Biochemist: The target is a metal-dependent phosphohydrolase from Actinomycetes: MDNPLGLPGSPAATALLAELEARWSEPHRRYHTRAHLHAVLTAIDTLAAHADDLLAVRLAAWFHDAVYEGRPGLDEERSAQLAHTRLTACGYPRAAEVARLVRVTATHIPGDRDAAVLCDADLSILGAPPAAYDRYSHAIRQEYHHVPTDLFKTGRAEVLTRLLAKGPLFHTPTAQSLWTEQATKNLARELAFLGI

The starting nanobody, numbered sequentially along its chain, is: QVQLVESGGGMVQPGGSLRLSCAASGFTFSEYIMSWVRRAPGKGPEWVSDISGSGGTTYYADSVKGRFTISRDNAKNTLYLQMNSLKPEDTALYYCVKIVFGVLGIGTSWGQGTQVTVSS

Backbone model:
């Protein structure tokens, strides 16, 4: 893809792209890899009609797991700070908005249209075909490899049960139409496998 | 802000006992799996024991089974590790760890650790 960040050409933009590609390629990552990033960007394009500032949403996707050290809340804040600093250095005028969108990925509770697009795209894997969902689920287990199986099953089952019991999994009409039914089936299938 | 503060470490002779505590704040303690993780000199982290949010399910590494007991007091937001029959190989920095299960991954929050030294 030519000009993947959508920023005007500059040495700062070139250096930023190289930094982001290196971060997304870090060897400790199992699910949160370049493949996840590209899947999120593809999902954002599918949801583009619901975005007010599509470039900001795409940039937020590039940054949303740029810092991934397994520290929820802290990773998202550090990723948001990275977005603000790096985009400001590139002369991008809405760096603060991108940072705000990155912070929303800590909870996936969107308060506006652009946040809804990003959150739905980030969670789009839930609505993927069963084989892709199962690969995602296996990658999550690998990130938890240090947790004994019985405790992993209990903790994972509680998360998935809560998702099925809460309100809508997705917030944009397009994501609801495309992904809700398959996501419900995928979550139920994983729950059955976990022994609930 | 999540805070995990370990205490109760110290020096003890082989065969002795210690009880570690971890005071938790900044989150709903009873909703999270908690773990004890230790790091011996020159070694990577070893997951020693885990306990469910309710306290009803526990797990132990083979190296400590029968000697260590994990427990929690959800009214006091405190995690415990009772360590009996201590051996020199139990010498390590012991961390209280909160495990966060998420839809898209996992995370951990770690305390600063408390030193346990088992030597004559």
């Amino acid at each position: 893809m030519d000009n993947p960040l959508g920023l005007p050409g500059s040495p700062a933009a070139t250096a930023l792209l190289a930094e982001l590609e290196a971060r997304w390629s870090e060897p400790h990552r199992r699910y949160h890899t370049r493949a996840h990033l590209h899947a999120v960007l593809t999902a954002i394009d599918t949801l583009a009609a619901h975005a007010d500032d599509l470039l900001a949403v795409r940039l937020a996707a590039w940054f949303h797991d740029a810092v991934y050290e397994g520290r929820p809340g802290l990773d998202e804040e550090r990723s948001a700070q990275l977005a603000h600093t790096r985009l400001t250095a590139c002369g991008y005028p809405r760096a603060a908005e991108v940072a705000r969108l990155v912070r929303v990925t800590a909870t996936h509770i969107p308060g506006d249209r652009d946040a809804a697009v990003l959150c739905d795209a980030d969670l789009s894997i839930l609505g993927a075909p069963p084989a892709a969902y199962d690969r995602y689920s296996h990658a999550i287990r690998q990130e938890y490899h240090h947790v004994p199986t019985d405790l992993f099953k209990t903790g994972r089952a509680e998360v998935l049960t809560r998702l099925l019991a809460k309100g809508p999994l997705f917030h944009t009409p397009t994501a609801q139409s495309l992904w809700t039914e398959q996501a419900t089936k995928n979550l139920a299938r994983e729950l059955a496998f976990l022994g609930i | 802000q999540v805070q995990l503060v370990e205490s109760g470490g110290g020096m003890v002779q082989p065969g002795g006992s210690l009880r570690l505590s971890c005071a938790a704040s900044g989150f709903t303690f009873s909703e999270y799996i908690m773990s004890w993780v230790r790091r011996a000199p020159g070694k990577g982290p070893e997951w020693v024991s885990d306990i469910s949010g309710s306290g009803g399910t526990t797990y132990y590494a083979d190296s400590v089974k029968g000697r260590f007991t994990i427990s929690r007091d959800n009214a006091k937001n405190t995690l415990y590790l009772q360590m009996n029959s201590l051996k020199p190989e139990d010498t390590a920095l012991y961390y209280c760890v909160k495990i966060v299960f998420g839809v898209l991954g996992i995370g951990t929050s770690w305390g600063q650790g408390t030193q346990v030294t088992v030597s004559s």

Structural biologist: Every structure and binding outcome here is computed rather than measured.

Biochemist: Is the interaction likely to be reinforced by G to L at position 102?

Structural biologist: Yes, likely reinforced. This CDR3 residue keeps its backbone hydrogen bond to target R156 and adds one to Y144, so leucine may favor a better backbone shape. This mutant becomes the template.

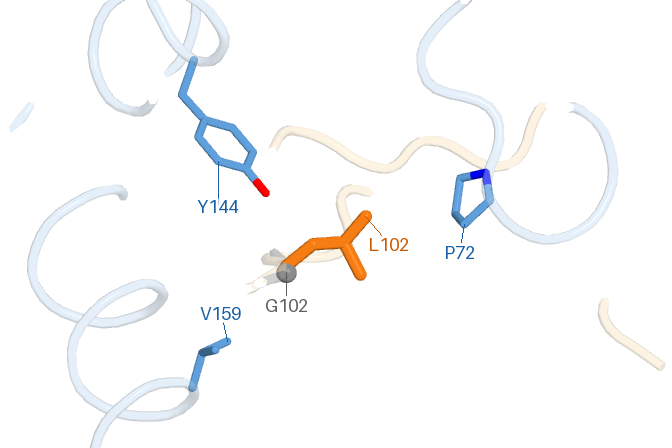
G to L at position 102, with the old residue gray, the new orange, and target P72, Y144 and V159 blue. In every panel, a dashed line is a polar contact in that particular model; a bond that most other predictions lack is treated as absent in the text.

Biochemist: Tell me whether G to R at position 107 affects binding.

Structural biologist: It seems to: predicted binding weakens. The CDR3 glycine only grazes the target, while arginine reaches target Y68, salt-bridges to E76 and hydrogen-bonds to Y144. But the pose shifts and binder L102 loses its bond to target R156, perhaps outweighing those gains.

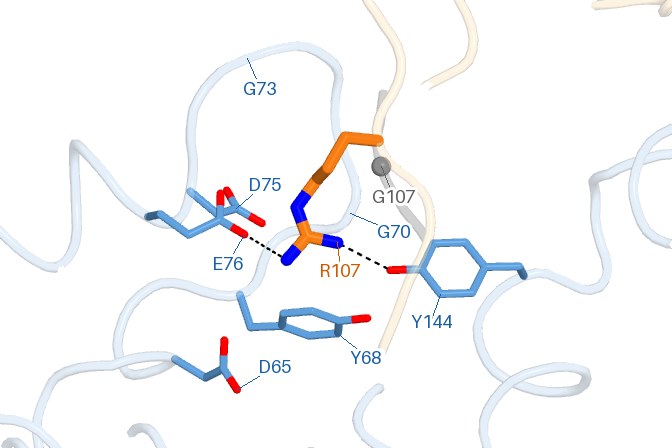
G to R at position 107, with target Y68, E76 and Y144.

Biochemist: Is binding worse or better with Y to A at position 59?

Structural biologist: Worse, as modelled. The CDR2 tyrosine rests against target P148 and L151. Alanine keeps only P148, probably covering too little of this nonpolar patch.

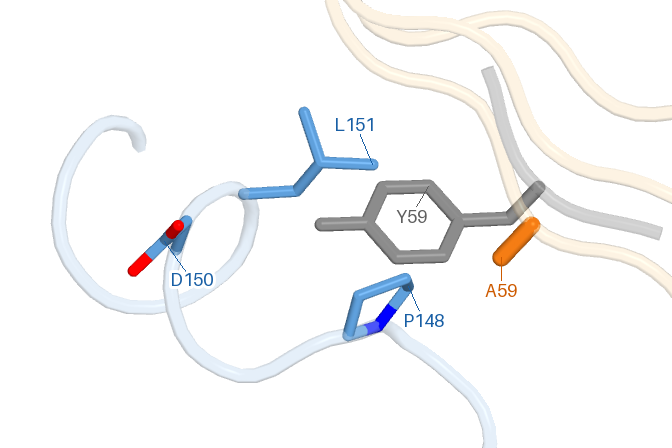
Y to A at position 59, with target P148 and L151.

Biochemist: What do F to M at position 101 and T to W at position 108 do to the strength of the complex?

Structural biologist: They are predicted to weaken it greatly. In CDR3, methionine keeps phenylalanine's contacts with target F152 and G155 but loses Y144. Tryptophan meets Y144 and retains the backbone pairing with target G70, without threonine's side-chain bond. Neither mutation can be blamed alone.

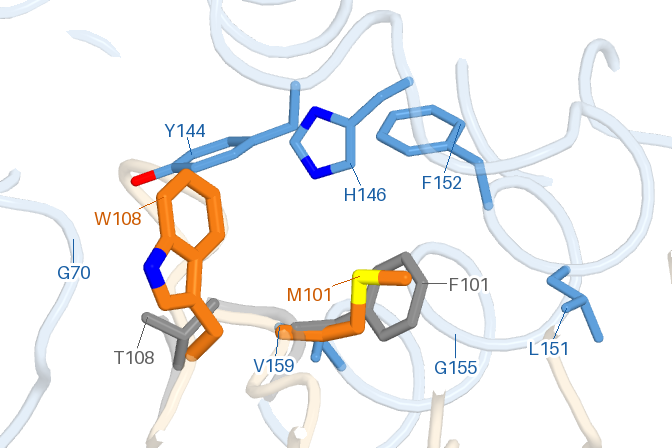
F to M at position 101 and T to W at position 108, with target G70, Y144 and F152.

Biochemist: Is L to V at position 102 likely to reinforce the interaction?

Structural biologist: No, it is expected to undermine it. The backbone bonds to target Y144 and R156 disappear. Valine branches closer to the backbone than leucine, which may disfavor the shape they need.

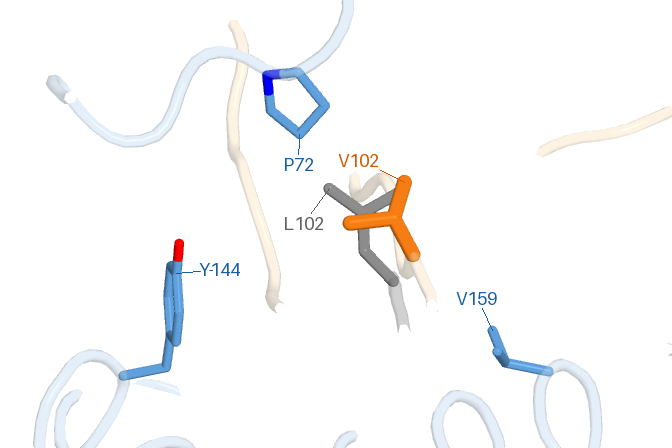
L to V at position 102, with target P72, Y144 and V159.

Biochemist: Tell me whether I to P at position 106 affects binding.

Structural biologist: It seems to: modelled binding improves. This CDR3 position stays against target E143 and Y144 and trades H146 for Y68. Proline's compact ring may hold the loop in a suitable bend. This mutant is now the template.

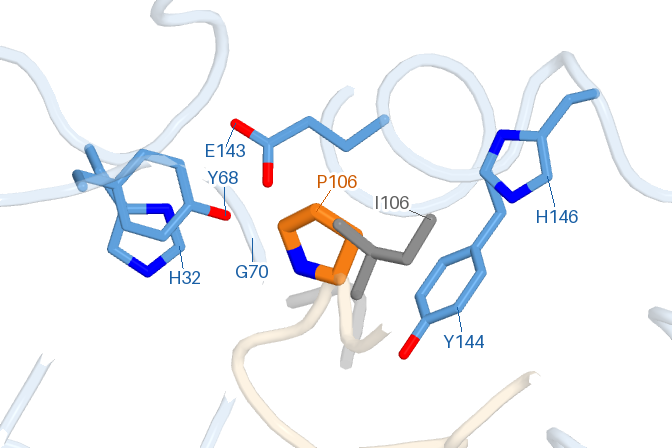
I to P at position 106, with target Y68, E143, Y144 and H146.

Biochemist: Is binding worse or better with Y to R at position 59?

Structural biologist: Predicted to be worse. Tyrosine's contact with target P148 goes, and arginine merely brushes D150 and L151, forming no salt bridge. An aromatic face seems to suit this patch better.

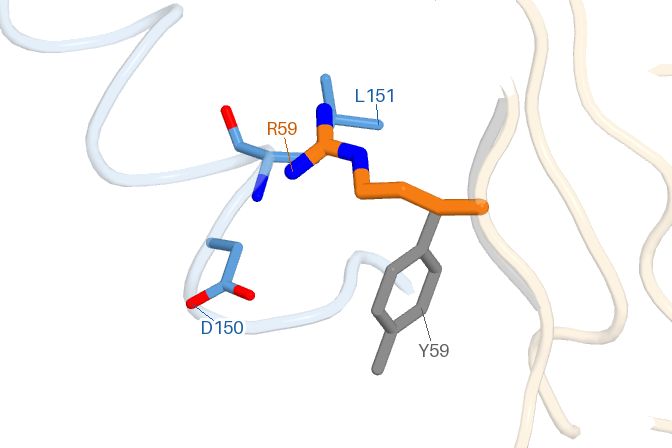
Y to R at position 59, with the old binder laid onto the new pose beside target D150 and L151.

Biochemist: What do I to Y at position 99 and T to H at position 108 do to the complex?

Structural biologist: They strengthen it greatly in the prediction. In CDR3, tyrosine lies against target H146 and V147, which isoleucine hardly reaches. Histidine exchanges threonine's bonds to target G70 for contact with P72 and a hydrogen bond to H146. Binder L104 also gains the target's Y31 and H108. The credit cannot be divided, and both mutations enter the template.

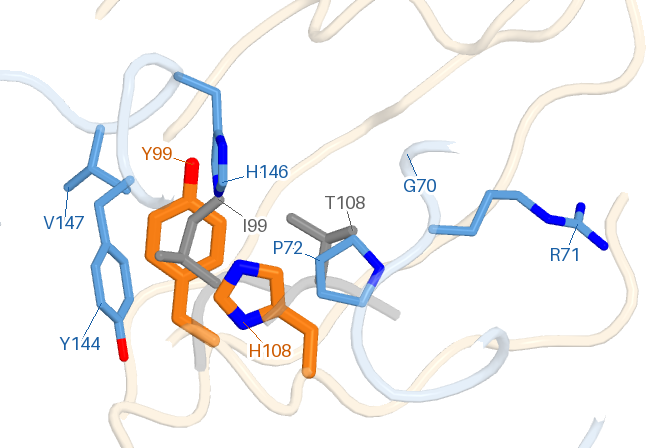
I to Y at position 99 and T to H at position 108, with target P72, H146 and V147.

Biochemist: Is the interaction likely to be reinforced by Y to E at position 99 with V to F at position 100?

Structural biologist: No, it is predicted to be severely undermined. Glutamate hydrogen-bonds to target H146 but gives up tyrosine's packing against H146 and V147. Next door, valine only skims target Y144, while phenylalanine meets P72. Losing the tyrosine ring may matter, but either mutation could be responsible.

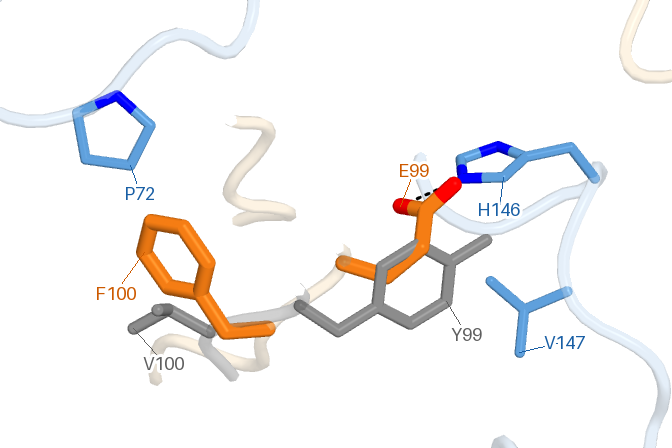
Y to E at position 99 and V to F at position 100, with target P72, H146 and V147.

Biochemist: Tell me whether V to D at position 103 affects binding.

Structural biologist: It seems to: computed binding weakens sharply, and the binder cannot be placed reliably. The CDR3 valine nestles against target L126 and L163, its backbone bonded to Y136 and R156. Burying a charge beside those leucines is probably costly.

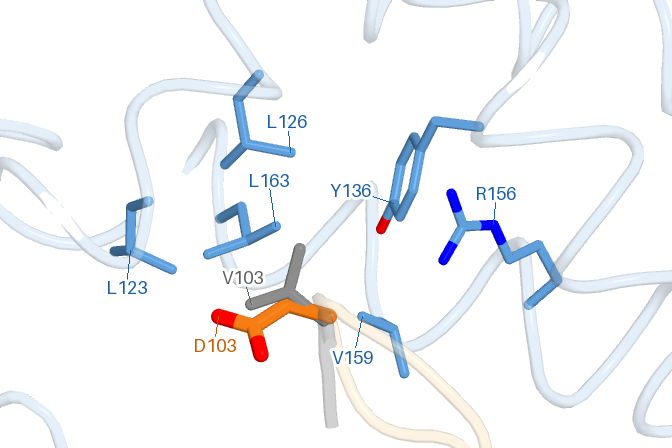
V to D at position 103, with target L126, Y136, R156 and L163.

Biochemist: Is binding worse or better with F to W at position 101?

Structural biologist: Far worse, as modelled. Tryptophan retains target Y144, V147, F152 and G155 and adds V159, so its own contacts don't explain this. Its bulk may disturb its neighbors, since the hydrogen bond to target H146 passes from binder H108 to Y99.

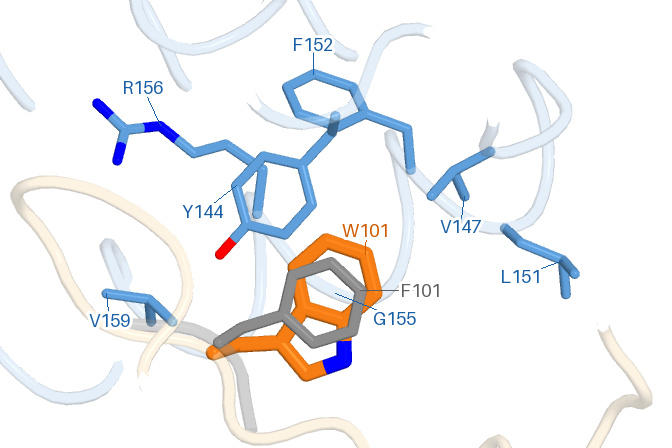
F to W at position 101, with target Y144, F152 and V159.

Biochemist: What does F to Y at position 101 do to the strength of the complex?

Structural biologist: It is expected to weaken it. Tyrosine touches target L151 and hydrogen-bonds to its backbone, but loses F152. The hydroxyl may draw the ring away from a better aromatic fit.

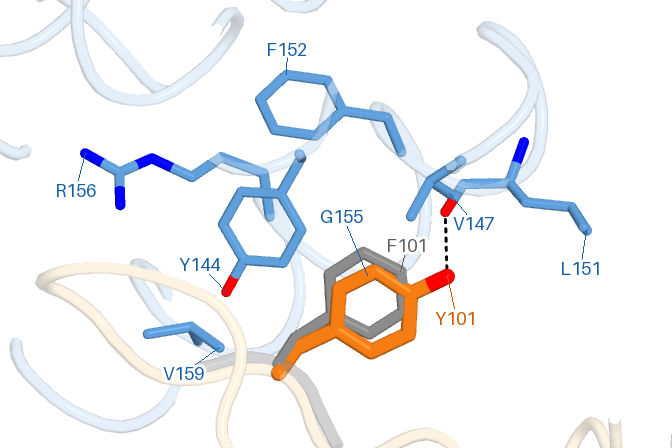
F to Y at position 101, with target L151 and F152.

Biochemist: Is G to F at position 105 likely to reinforce the interaction?

Structural biologist: No, predicted binding falls steeply, and no dependable pose emerges. This CDR3 glycine's backbone hydrogen-bonds to target Y144, and there may be no room for a large side chain.

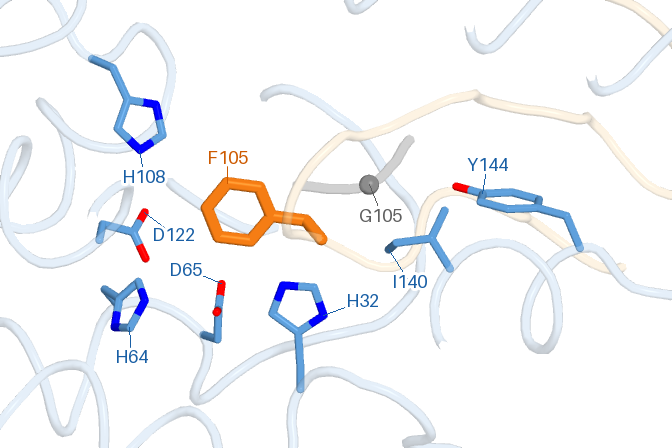
G to F at position 105, with target H32, D122 and Y144.

Biochemist: Tell me whether P to L at position 106 affects binding.

Structural biologist: It seems to: modelled binding is much weaker, with the binder's placement uncertain. Proline fits against target P72, E143 and Y144 in the template, and leucine may spoil that fit while loosening the loop.

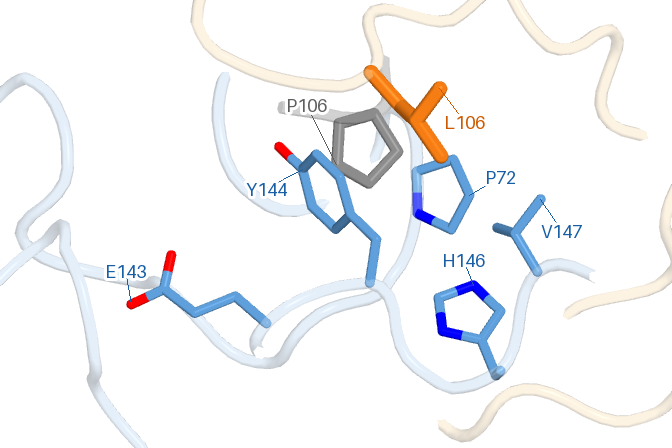
P to L at position 106, with target P72, E143 and Y144.

Biochemist: Is binding worse or better with D to G at position 50 and Y to R at position 99?

Structural biologist: Predicted to be far worse. In CDR2, glycine loses aspartate's faint contacts around target P148. Arginine only grazes target H146 and V147, where tyrosine sits snugly. That again hints at the ring's value, though the mutations aren't separated.

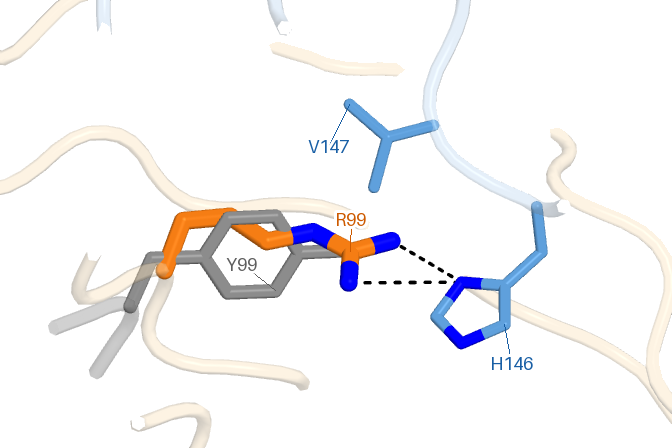
Y to R at position 99, with target H146 and V147.

Biochemist: What does H to S at position 108 do to the complex?

Structural biologist: It weakens it greatly in the prediction. Serine pairs its backbone with target G70, as threonine does, but loses the P72 contact and the hydrogen bond to H146. Histidine's ring seems valuable because it supplies both.

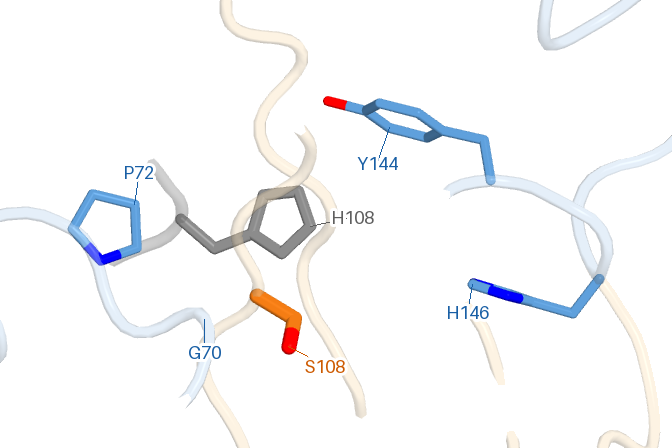
H to S at position 108, with target G70, P72 and H146.

Biochemist: Is the interaction likely to be reinforced by P to F at position 106?

Structural biologist: No, it is expected to be badly undermined. Phenylalanine keeps target Y144, adds H146 and makes a backbone bond to Y68, but loses P72 and E143. The new contacts apparently cannot replace proline's compact rigidity.

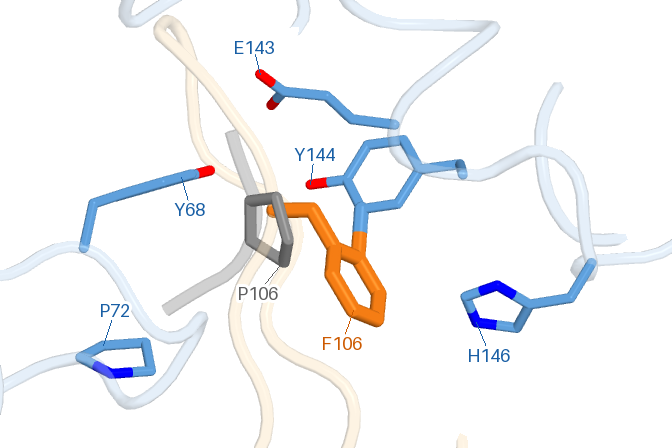
P to F at position 106, with target Y68, P72, E143 and H146.

Biochemist: Which design is best overall?

Structural biologist: The one combining I to Y at position 99, G to L at position 102, I to P at position 106 and T to H at position 108. It has a confidently modelled interface and is predicted to bind far better than the start.

Its sequence is: QVQLVESGGGMVQPGGSLRLSCAASGFTFSEYIMSWVRRAPGKGPEWVSDISGSGGTTYYADSVKGRFTISRDNAKNTLYLQMNSLKPEDTALYYCVKYVFLVLGPGHSWGQGTQVTVSS

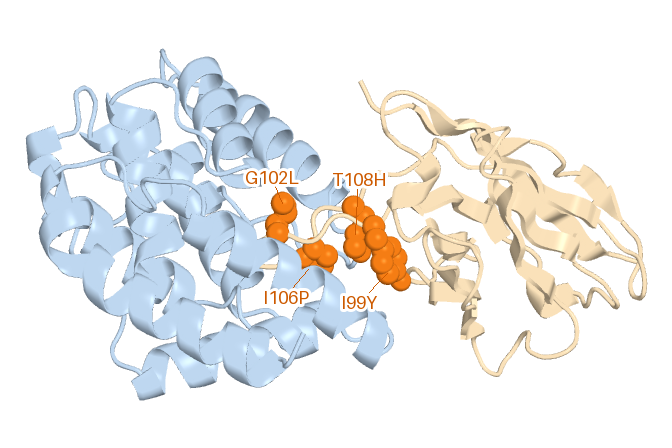
The whole final complex, with the target pale blue, the binder pale orange and side chains that differ from the start as orange spheres.

Biochemist: What does this target want from a binder?

Structural biologist: The predictions favor an interface carried by CDR3, its backbone hydrogen-bonded to target H32, Y136, Y144 and R156. They prefer binder Y99 against target H146 and V147, F101 against target F152, nonpolar V103 by target L126 and L163, and H108 bridging target P72 and H146. Binder L102, G105, P106 and G107 appear to give the loop its fit, and in CDR2 aromatic Y59 covers target P148 and L151. Binder L104 and framework W47 and W110 also make contact, though no mutant tests them.

The predictions disfavor charge at binder position 103, valine at 102, bigger rings at 101, bulk at 105 or 107, larger residues in place of P106, serine at 108, and alanine or arginine at 59. They give little reason to add a salt bridge or hydrogen bond at the expense of the existing fit.